User: The target is a DUF1842 domain-containing protein from Planctomycetia: MIKDLEKLLTGAKMTGQFTVTGKADKPPAKEEYTITLAQKIPEGDLWLIKANIKYGNTDKTFPIPLEIKWAGDTPVITLTNLSIPGLGTFSSRVVIYEGRYAGTWQHDKVGGHLFGTIERAEDSKKEEKK

The starting nanobody, numbered sequentially along its chain like the target, is: QVQLQESGGGLVQPGGSLTLSCAASGYTYRIVWMGWFRQAPGKENEGVAAIFALTGSTTYADSVKGRFTISRDNAKDTVYLRMNSLKPEDTAIYYCASLNYLSSSPGLKDYWGQGTQVTVSS

In silico complex, binder last:
Amino acid sequence: MIKDLEKLLTGAKMTGQFTVTGKADKPPAKEEYTITLAQKIPEGDLWLIKANIKYGNTDKTFPIPLEIKWAGDTPVITLTNLSIPGLGTFSSRVVIYEGRYAGTWQHDKVGGHLFGTIERAEDSKKEEKK
Amino acid sequence: QVQLQESGGGLVQPGGSLTLSCAASGYTYRIVWMGWFRQAPGKENEGVAAIFALTGSTTYADSVKGRFTISRDNAKDTVYLRMNSLKPEDTAIYYCASLNYLSSSPGLKDYWGQGTQVTVSS
């Protein structure tokens, strides 16, 4: 399960939407991220996740330490009051199942929901085959 | 409990340099990263720089890139922030912080020092 999740997430493209609590008059905003590295750390449930936003070829993301907990075979990304220098304080719970993700986000005093789909790196490479 | 002790703050002229240090002690937890935040009077806390303990990777706020350098000694319990080309807007209390991993249950937890004053003034 752990190695399968590393392979699922590393190189994956996450495409979806997020909401902002208290801004119900606005439609959910689009989001897109590529996870460049998803690595399990040997102790406990700790992972390092590195993701880019695609504007040019610059890697501007900070590797994010987080926990991944398991409900049976289902991974749940878990952050509680994680402070990231330059970016603020984050909390989140995100379920990943059957090529989809859904959960909550909090950044400082602002939060909401997020959801979307996961395109595996392997699926992106299918178009290159003979 | 993790204890973080900053040192090296002080008064410096614009264009000058200072090096802050932070020693971590009293911990039984894995350190994930150590870094620096700063707070100027009347402003919100701002992350400045961090170094990841496992990889040595560093990150910086845009406002300090090219001027500040974070580093870690070989003993791995002390980090330094070398601040060059200091500007009046760098005036703040600088806090050392660490993110630690608790193997026994609570997971990730951050710890903070008491802060050291840096003043950039002519």
């Amino acid at each position: 399960m752990i190695k399968d999740l590393e392979k699922l997430l590393t190189g994956a493209k996450m495409t979806g939407q997020f909401t902002v609590t208290g801004k119900a008059d606005k439609p959910p905003a689009k989001e897109e991220y590529t996870i460049t590295l998803a690595q399990k750390i040997p102790e406990g449930d700790l992972w390092l996740i590195k993701a880019n936003i695609k504007y040019g070829n610059t890697d501007k993301t900070f590797p994010i330490p987080l926990e991944i907990k398991w409900a049976g075979d289902t991974p749940v990304i878990t952050l509680t009051n994680l402070s990231i220098p330059g970016l603020g304080t984050f909390s989140s719970r995100v379920v990943i199942y059957e090529g989809r993700y859904a959960g909550t986000w909090q950044h400082d005093k602002v939060g909401g929901h997020l959801f979307g789909t996961i395109e595996r790196a392997e699926d992106s490479k299918k178009e290159e085959k003979k | 409990q993790v204890q973080l002790q900053e040192s090296g703050g002080g008064l410096v002229q614009p264009g000058g340099s200072l090096t802050l240090s932070c020693a971590a002690s009293g911990y039984t937890y894995r350190i994930v990263w150590m870094g620096w935040f700063r707070q100027a009077p009347g402003k919100e806390n701002e992350g400045v720089a961090a170094i990841f303990a496992l990889t040595g990777s560093t990150t910086y706020a845009d406002s300090v890139k090219g001027r500040f350098t974070i580093s870690r000694d070989n003993a791995k319990d002390t980090v330094y922030l070398r601040m060059n080309s200091l500007k009046p807007e760098d005036t703040a209390i600088y806090y050392c912080a660490s993110l630690n991993y608790l193997s026994s249950s609570p997971g990730l937890k951050d710890y903070w020092g008491q802060g050291t004053q840096v003043t950039v003034s002519s």

Reply: All structures and outcomes here are computed, not measured.

User: The first mutant is Leu99→Val/Tyr101→Phe, in the binder's CDR3. The starting design has no reliable pose, so the old contacts are unknown. How would you characterise the impact on the bound state?

Reply: The bound state is predicted to be destabilised. The mutant shortens one side chain and removes a hydroxyl from the other, but it has no reliable pose either, so contacts offer no explanation. The starting design stays.

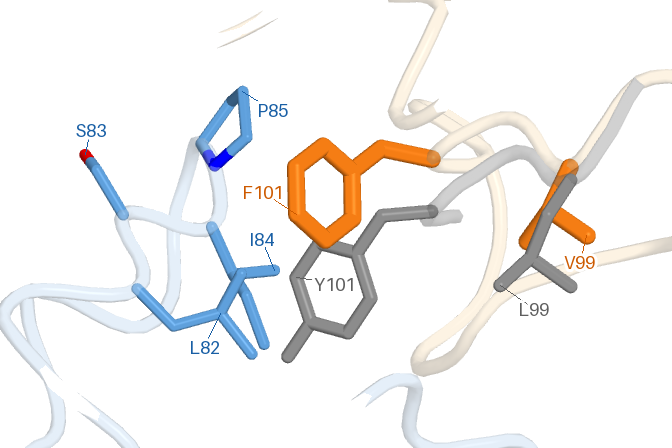
Leu99→Val/Tyr101→Phe near target Leu82, Ser83, Ile84 and Pro85, with the old binder laid onto the new pose; old side chains are gray, new ones orange and target residues blue. These views use one predicted model apiece and draw its polar contacts as dashes; some don't hold up in repeat predictions, and the text doesn't count them.

User: In which direction does Phe52→Glu/Leu54→Ile push binding? Both are in CDR2, again with no known contacts.

Reply: Downward, in the prediction, and the pose remains uncertain. Trading an aromatic ring for a charge is the more drastic replacement, but neither can be singled out. Both are dropped.

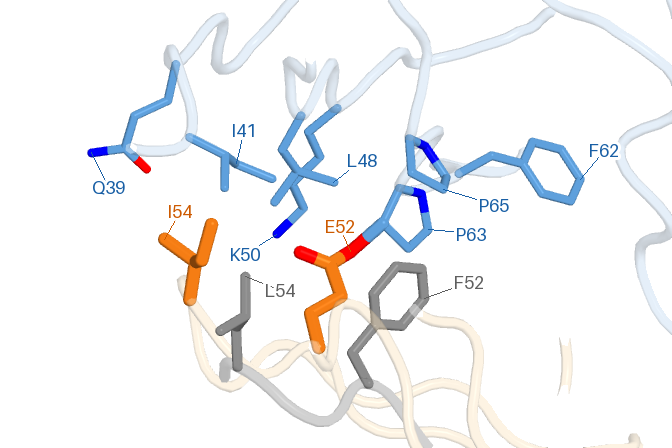
Phe52→Glu/Leu54→Ile, with target residues including Leu48, Lys50, Phe62, Pro63 and Pro65.

User: Does Leu108→Ala in CDR3 improve binding, or is it a liability? This leucine's partners are also unknown.

Reply: It's a predicted liability, so leucine stays. Alanine offers less hydrophobic surface, which may matter, though there is no dependable pose to check that against.

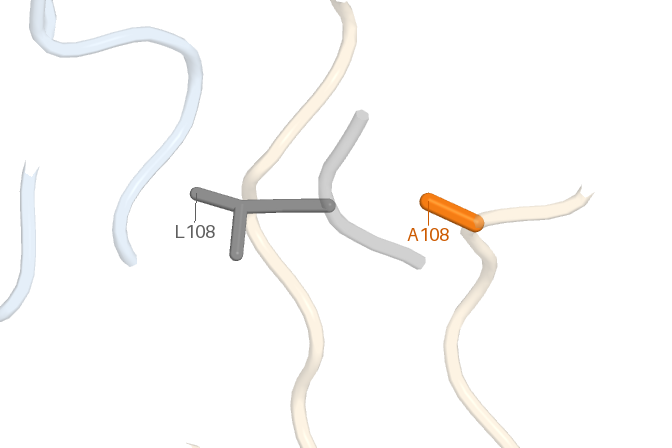
Leu108→Ala, with the old binder laid onto the new pose and no target residue near enough to draw.

User: Is Thr59→Tyr/Pro106→Glu something I'd regret ordering, binding-wise? These sit in CDR2 and CDR3 of the still unplaced starting design.

Reply: No, it improves predicted binding and becomes the best design so far. A credible pose appears, with binder Tyr59 against the target's Pro85 and Gly86 loop. Glu106 makes no lasting contact. The ring may supply useful packing, or removing proline may let CDR3 take a different shape; the pair doesn't separate these possibilities.

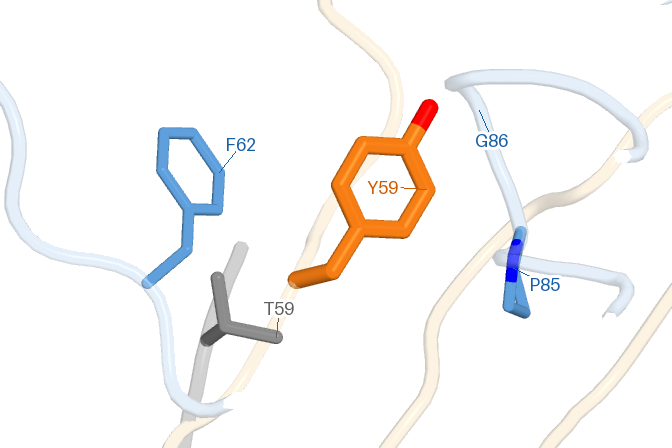
Thr59→Tyr, with target Phe62, Pro85 and Gly86.

User: In that design, CDR3's Ser103 only grazes target Glu67. What does Ser103→Arg do to the bound state?

Reply: It is strongly destabilised in the prediction, and the pose becomes unreliable. Arginine near glutamate might suggest a salt bridge, but so long a side chain may not fit this part of the loop. Serine stays.

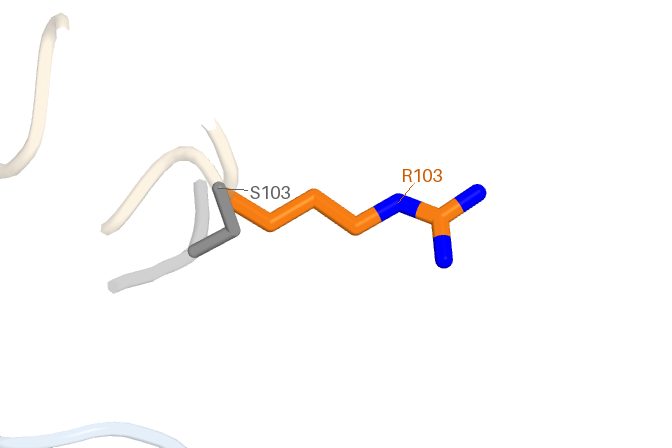
Ser103→Arg, with no target residue near enough to draw.

User: Binder Tyr101 lies against target Glu43, Gly44, Leu46 and Glu67, and hydrogen-bonds to Glu67 and the Asp45 backbone. Binder Ser104 bonds through its backbone to target Lys69. Which way does Tyr101→Leu/Ser104→Gly push binding?

Reply: Sharply downward, as modelled, with no trustworthy pose left. Leucine cannot reproduce tyrosine's side-chain hydrogen bonds, while glycine keeps its backbone groups but may loosen CDR3. Either could contribute, and neither is kept.

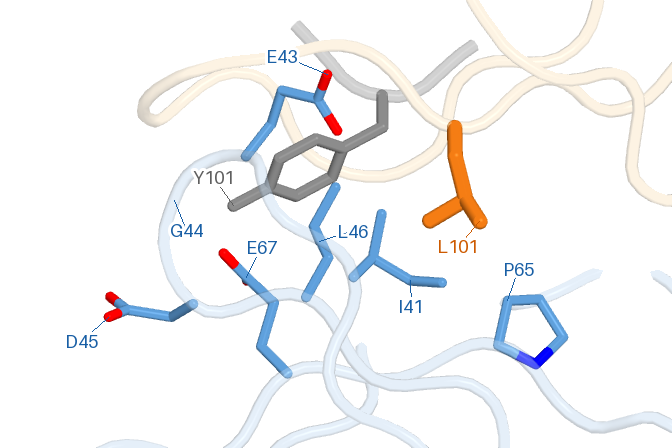
Tyr101→Leu, with target residues including Glu43, Gly44, Asp45, Leu46 and Glu67.

User: Trp33 in CDR1 rests on target Ser83 and Pro85 and hydrogen-bonds to the Ser83 backbone, while binder Ser104 has its bond to target Lys69. Is Trp33→Phe/Ser104→Arg an improvement or a liability?

Reply: It's a serious predicted liability, and the binder no longer has a clear placement. Phenylalanine lacks tryptophan's NH donor, and arginine brings bulk and positive charge near the target's lysine. The blame can't be divided, and both old residues stay.

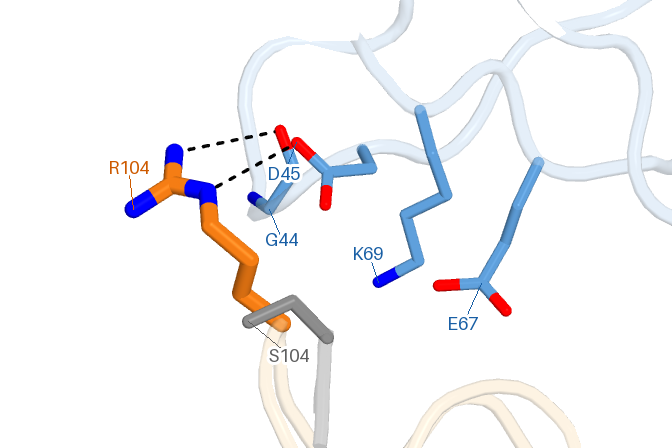
Ser104→Arg, with target Gly44, Asp45, Glu67 and Lys69.

User: Ser57 in CDR2 has no consistent contact with the target. Would I regret ordering Ser57→Phe?

Reply: No, binding is expected to improve, making this the best design so far. Binder Phe57 settles against Pro63 on a target strand. Aromatic faces pack well on proline rings, so the gain probably comes from covering nonpolar surface that serine left unused.

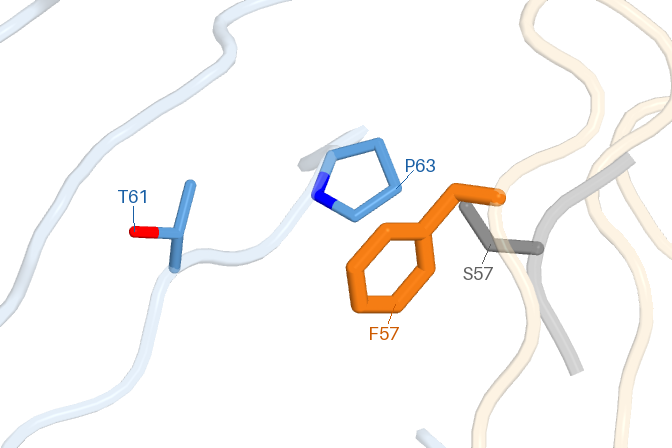
Ser57→Phe, with target Thr61 and Pro63.

User: Binder Leu108 just brushes target Leu46, Pro65 and Leu82. How does Leu108→Phe affect the bound state?

Reply: The computed bound state is stabilised, and this becomes the best design so far. Phe108 packs against those same residues and target Leu66. Elsewhere, binder Ser104 gains contact with target Gly44 and Asp45, while binder Arg30 loses target Ile41. The larger ring seems to fill a hydrophobic patch that leucine hardly reached, which would also fit alanine's earlier result.

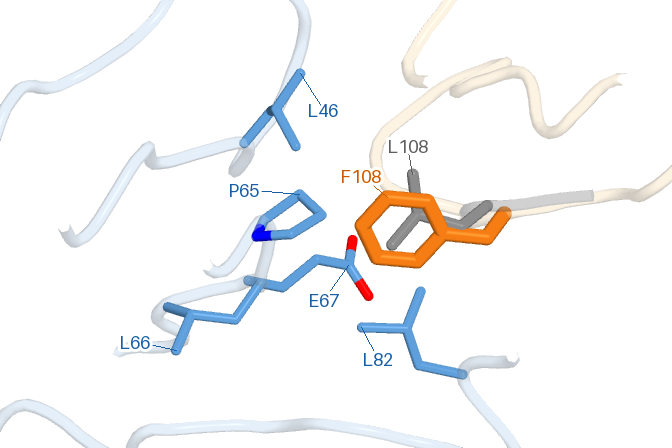
Leu108→Phe, with target Leu46, Pro65, Leu66, Glu67 and Leu82.

User: Binder Phe57 now covers target Phe62 as well as Pro63, and Gly107 in CDR3 lightly touches target Glu67. In which direction does Phe57→Ile/Gly107→Asn move binding?

Reply: Steeply downward, by prediction, leaving no dependable pose. Isoleucine is hydrophobic but has no flat face, and asparagine may crowd a spot where only glycine fits. Either explanation is possible, and the pair is discarded.

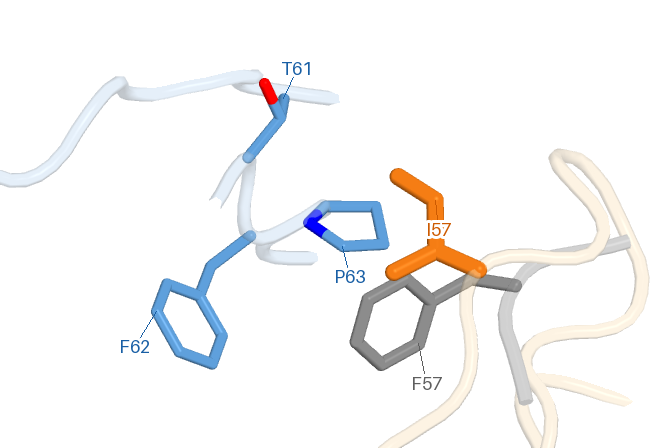
Phe57→Ile, with target Thr61, Phe62 and Pro63.

User: With binder Phe108 against target Leu46, Pro65, Leu66 and Leu82, does Phe108→Pro help or hurt?

Reply: It's a major predicted liability, so phenylalanine stays. Pro108 touches target Thr80 instead of that patch. Binder Tyr101 loses its packing on target Glu43 and its hydrogen bonds to Asp45 and Glu67. New contacts, from binder Arg30 to target Leu46 and binder Asp110 to target Ser83, don't compensate. Proline probably both vacates the patch and reshapes CDR3.

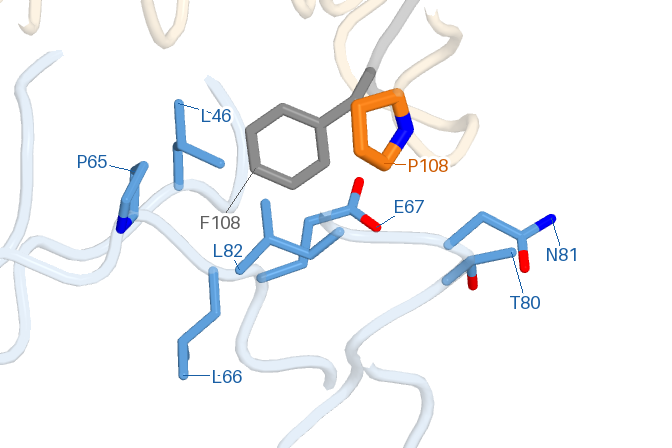
Phe108→Pro, with target residues including Leu46, Pro65, Leu66, Thr80 and Leu82.

User: Starting from the same phenylalanine on that patch, is Phe108→Val an order I'd regret?

Reply: Probably; predicted binding gets much worse and no convincing pose remains. Valine is hydrophobic and lacks proline's backbone constraint, so its result suggests that size and reach matter here. Phe108 is retained.

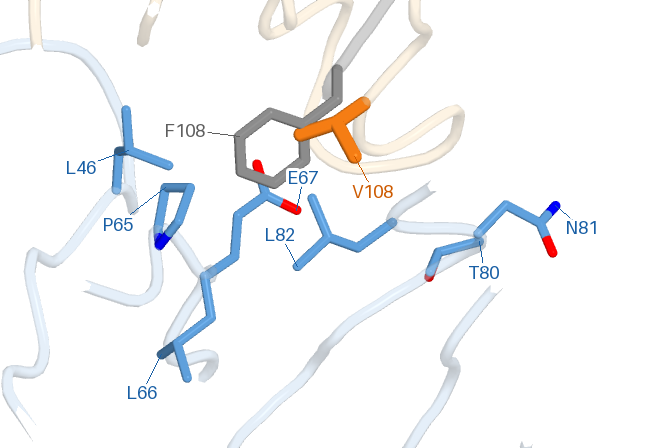
Phe108→Val, with target residues including Leu46, Pro65, Leu66, Thr80 and Leu82.

User: Val32 in CDR1 contacts target Pro65, and binder Tyr59 lies on target Pro85 and Gly86. How would you characterise the effect of Val32→Ile/Tyr59→Thr on the bound state?

Reply: It is predicted to be stabilised, giving a new best design so far. Ile32 reaches target Leu46 as well as Pro65. Thr59 nestles against target Ile84 and Leu87 and hydrogen-bonds to the Pro85 backbone. Binder Phe52 shifts from target Pro63 to Pro65 and Ile84, and binder Thr55 picks up Pro63.

CDR2 appears to seat itself better, though neither replacement can take the credit alone. Threonine is the starting residue at 59, so the tyrosine from the earlier favorable pair isn't required in this setting.

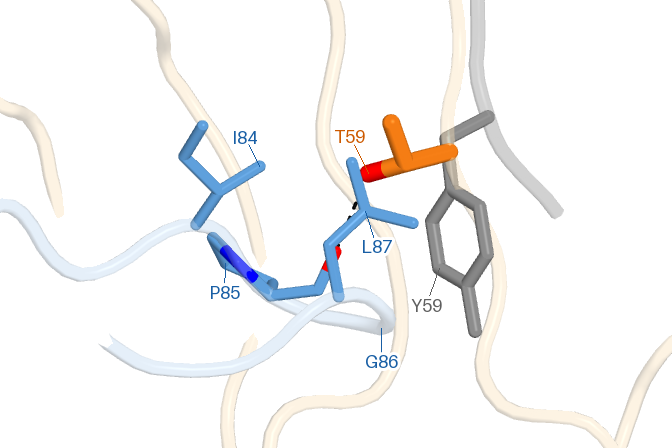
Tyr59→Thr, with target Ile84, Pro85, Gly86 and Leu87.

User: Binder Phe57 still spans target Phe62 and Pro63. Which way does Phe57→His send binding?

Reply: Downward, according to the prediction. His57 keeps Pro63 but loses Phe62. Its smaller, more polar ring probably covers this nonpolar surface less well, so phenylalanine stays.

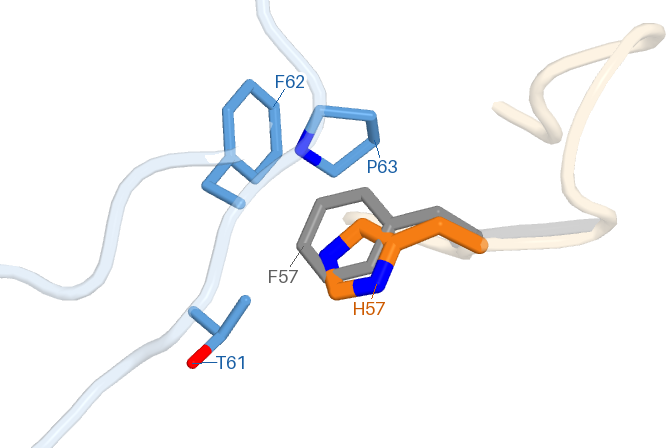
Phe57→His, with target Thr61, Phe62 and Pro63.

User: Binder Tyr101 still packs on target Glu43, Gly44, Leu46 and Glu67, with hydrogen bonds to Glu67 and the Asp45 backbone. Is Tyr101→Gly a benefit or a liability?

Reply: It's a severe predicted liability, leaving the pose unresolved. This replacement stands alone, so it points to the tyrosine as an anchor, probably through both ring packing and hydrogen bonding. That fits the paired mutants carrying phenylalanine or leucine here. Tyr101 stays.

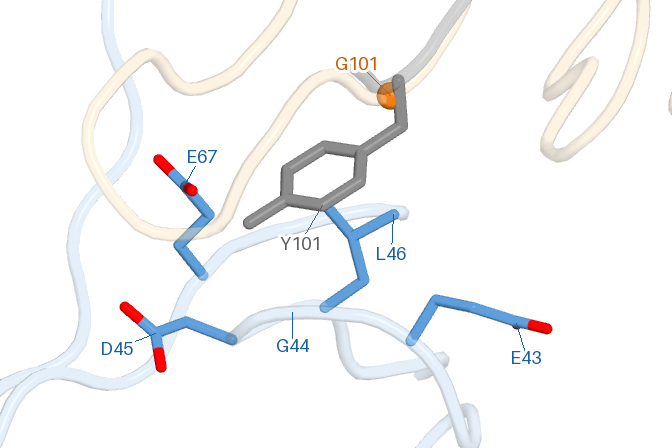
Tyr101→Gly, with target Glu43, Gly44, Asp45, Leu46 and Glu67.

User: Arg30 in CDR1 now lies against target Ile41 and Glu43, forming a salt bridge with the latter. Binder Ser103 skims target Glu67. Would I regret ordering Arg30→Met/Ser103→Lys?

Reply: Probably; modelled binding gets worse, and the pair is dropped. Met30 only brushes target Ile41, Glu43 and Leu46, and Lys103 finds no stable partner. Binder Tyr29 gains packing and a hydrogen bond with target Glu43, but binder Ile32, Thr55 and Ser104 lose target Leu46, Pro63 and Gly44, respectively. The missing salt bridge is a plausible cause, though lysine may contribute, given arginine's result at 103.

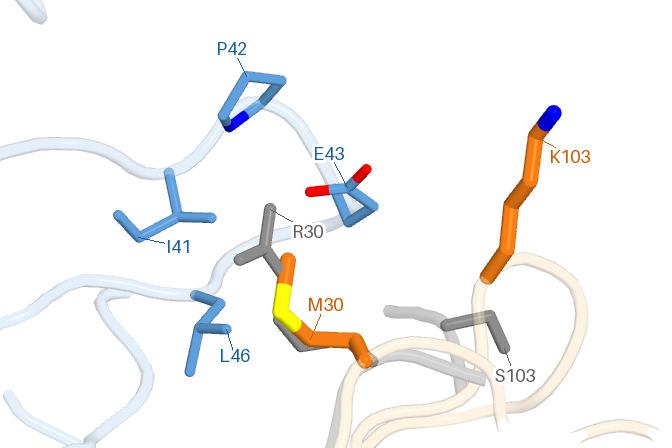
Arg30→Met/Ser103→Lys, with target Ile41, Pro42, Glu43 and Leu46.

User: Which design comes out best overall?

Reply: The one carrying Val32→Ile/Ser57→Phe/Pro106→Glu/Leu108→Phe relative to the start. Its predicted binding is far better, and its interface is modelled with confidence.

Its sequence is: QVQLQESGGGLVQPGGSLTLSCAASGYTYRIIWMGWFRQAPGKENEGVAAIFALTGFTTYADSVKGRFTISRDNAKDTVYLRMNSLKPEDTAIYYCASLNYLSSSEGFKDYWGQGTQVTVSS

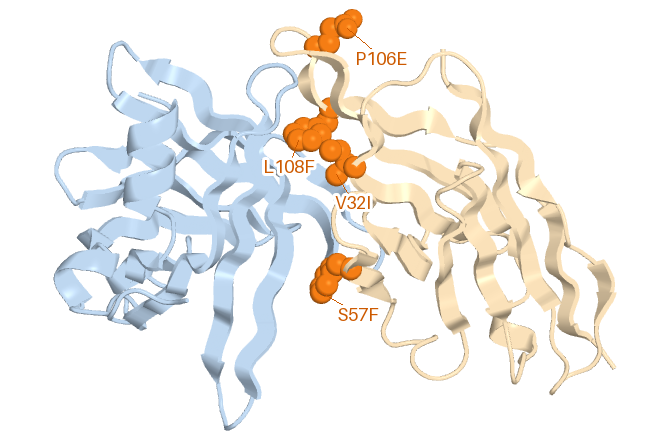
The whole final complex, with the target pale blue, the binder pale orange and side chains that differ from the start as orange spheres.

User: What does this target want from a binder?

Reply: The predictions favor broad hydrophobic packing with well-placed polar bonds around it. The best supported choices are a large aromatic at binder 108, against target Leu46, Leu66 and Leu82; a nonpolar ring at 57, over target Phe62 and Pro63; and tyrosine at 101, bonding to target Glu67 and the Asp45 backbone.

Other choices rest on paired replacements and modelled contacts. Binder Ile32 and Phe52 cover target Pro65, while binder Trp33 and Thr59 hydrogen-bond to the target backbone at Ser83 and Pro85. Binder Arg30 pairs with target Glu43, and the backbone of binder Ser104 bonds to target Lys69.

The predictions argue against small residues or proline at binder 108, histidine at 57, removing the tyrosine side chain at 101, and long positive side chains at 103, despite the glutamate nearby. More tentatively, they favor keeping Trp33, Ser104 and Gly107, each replaced only alongside another residue.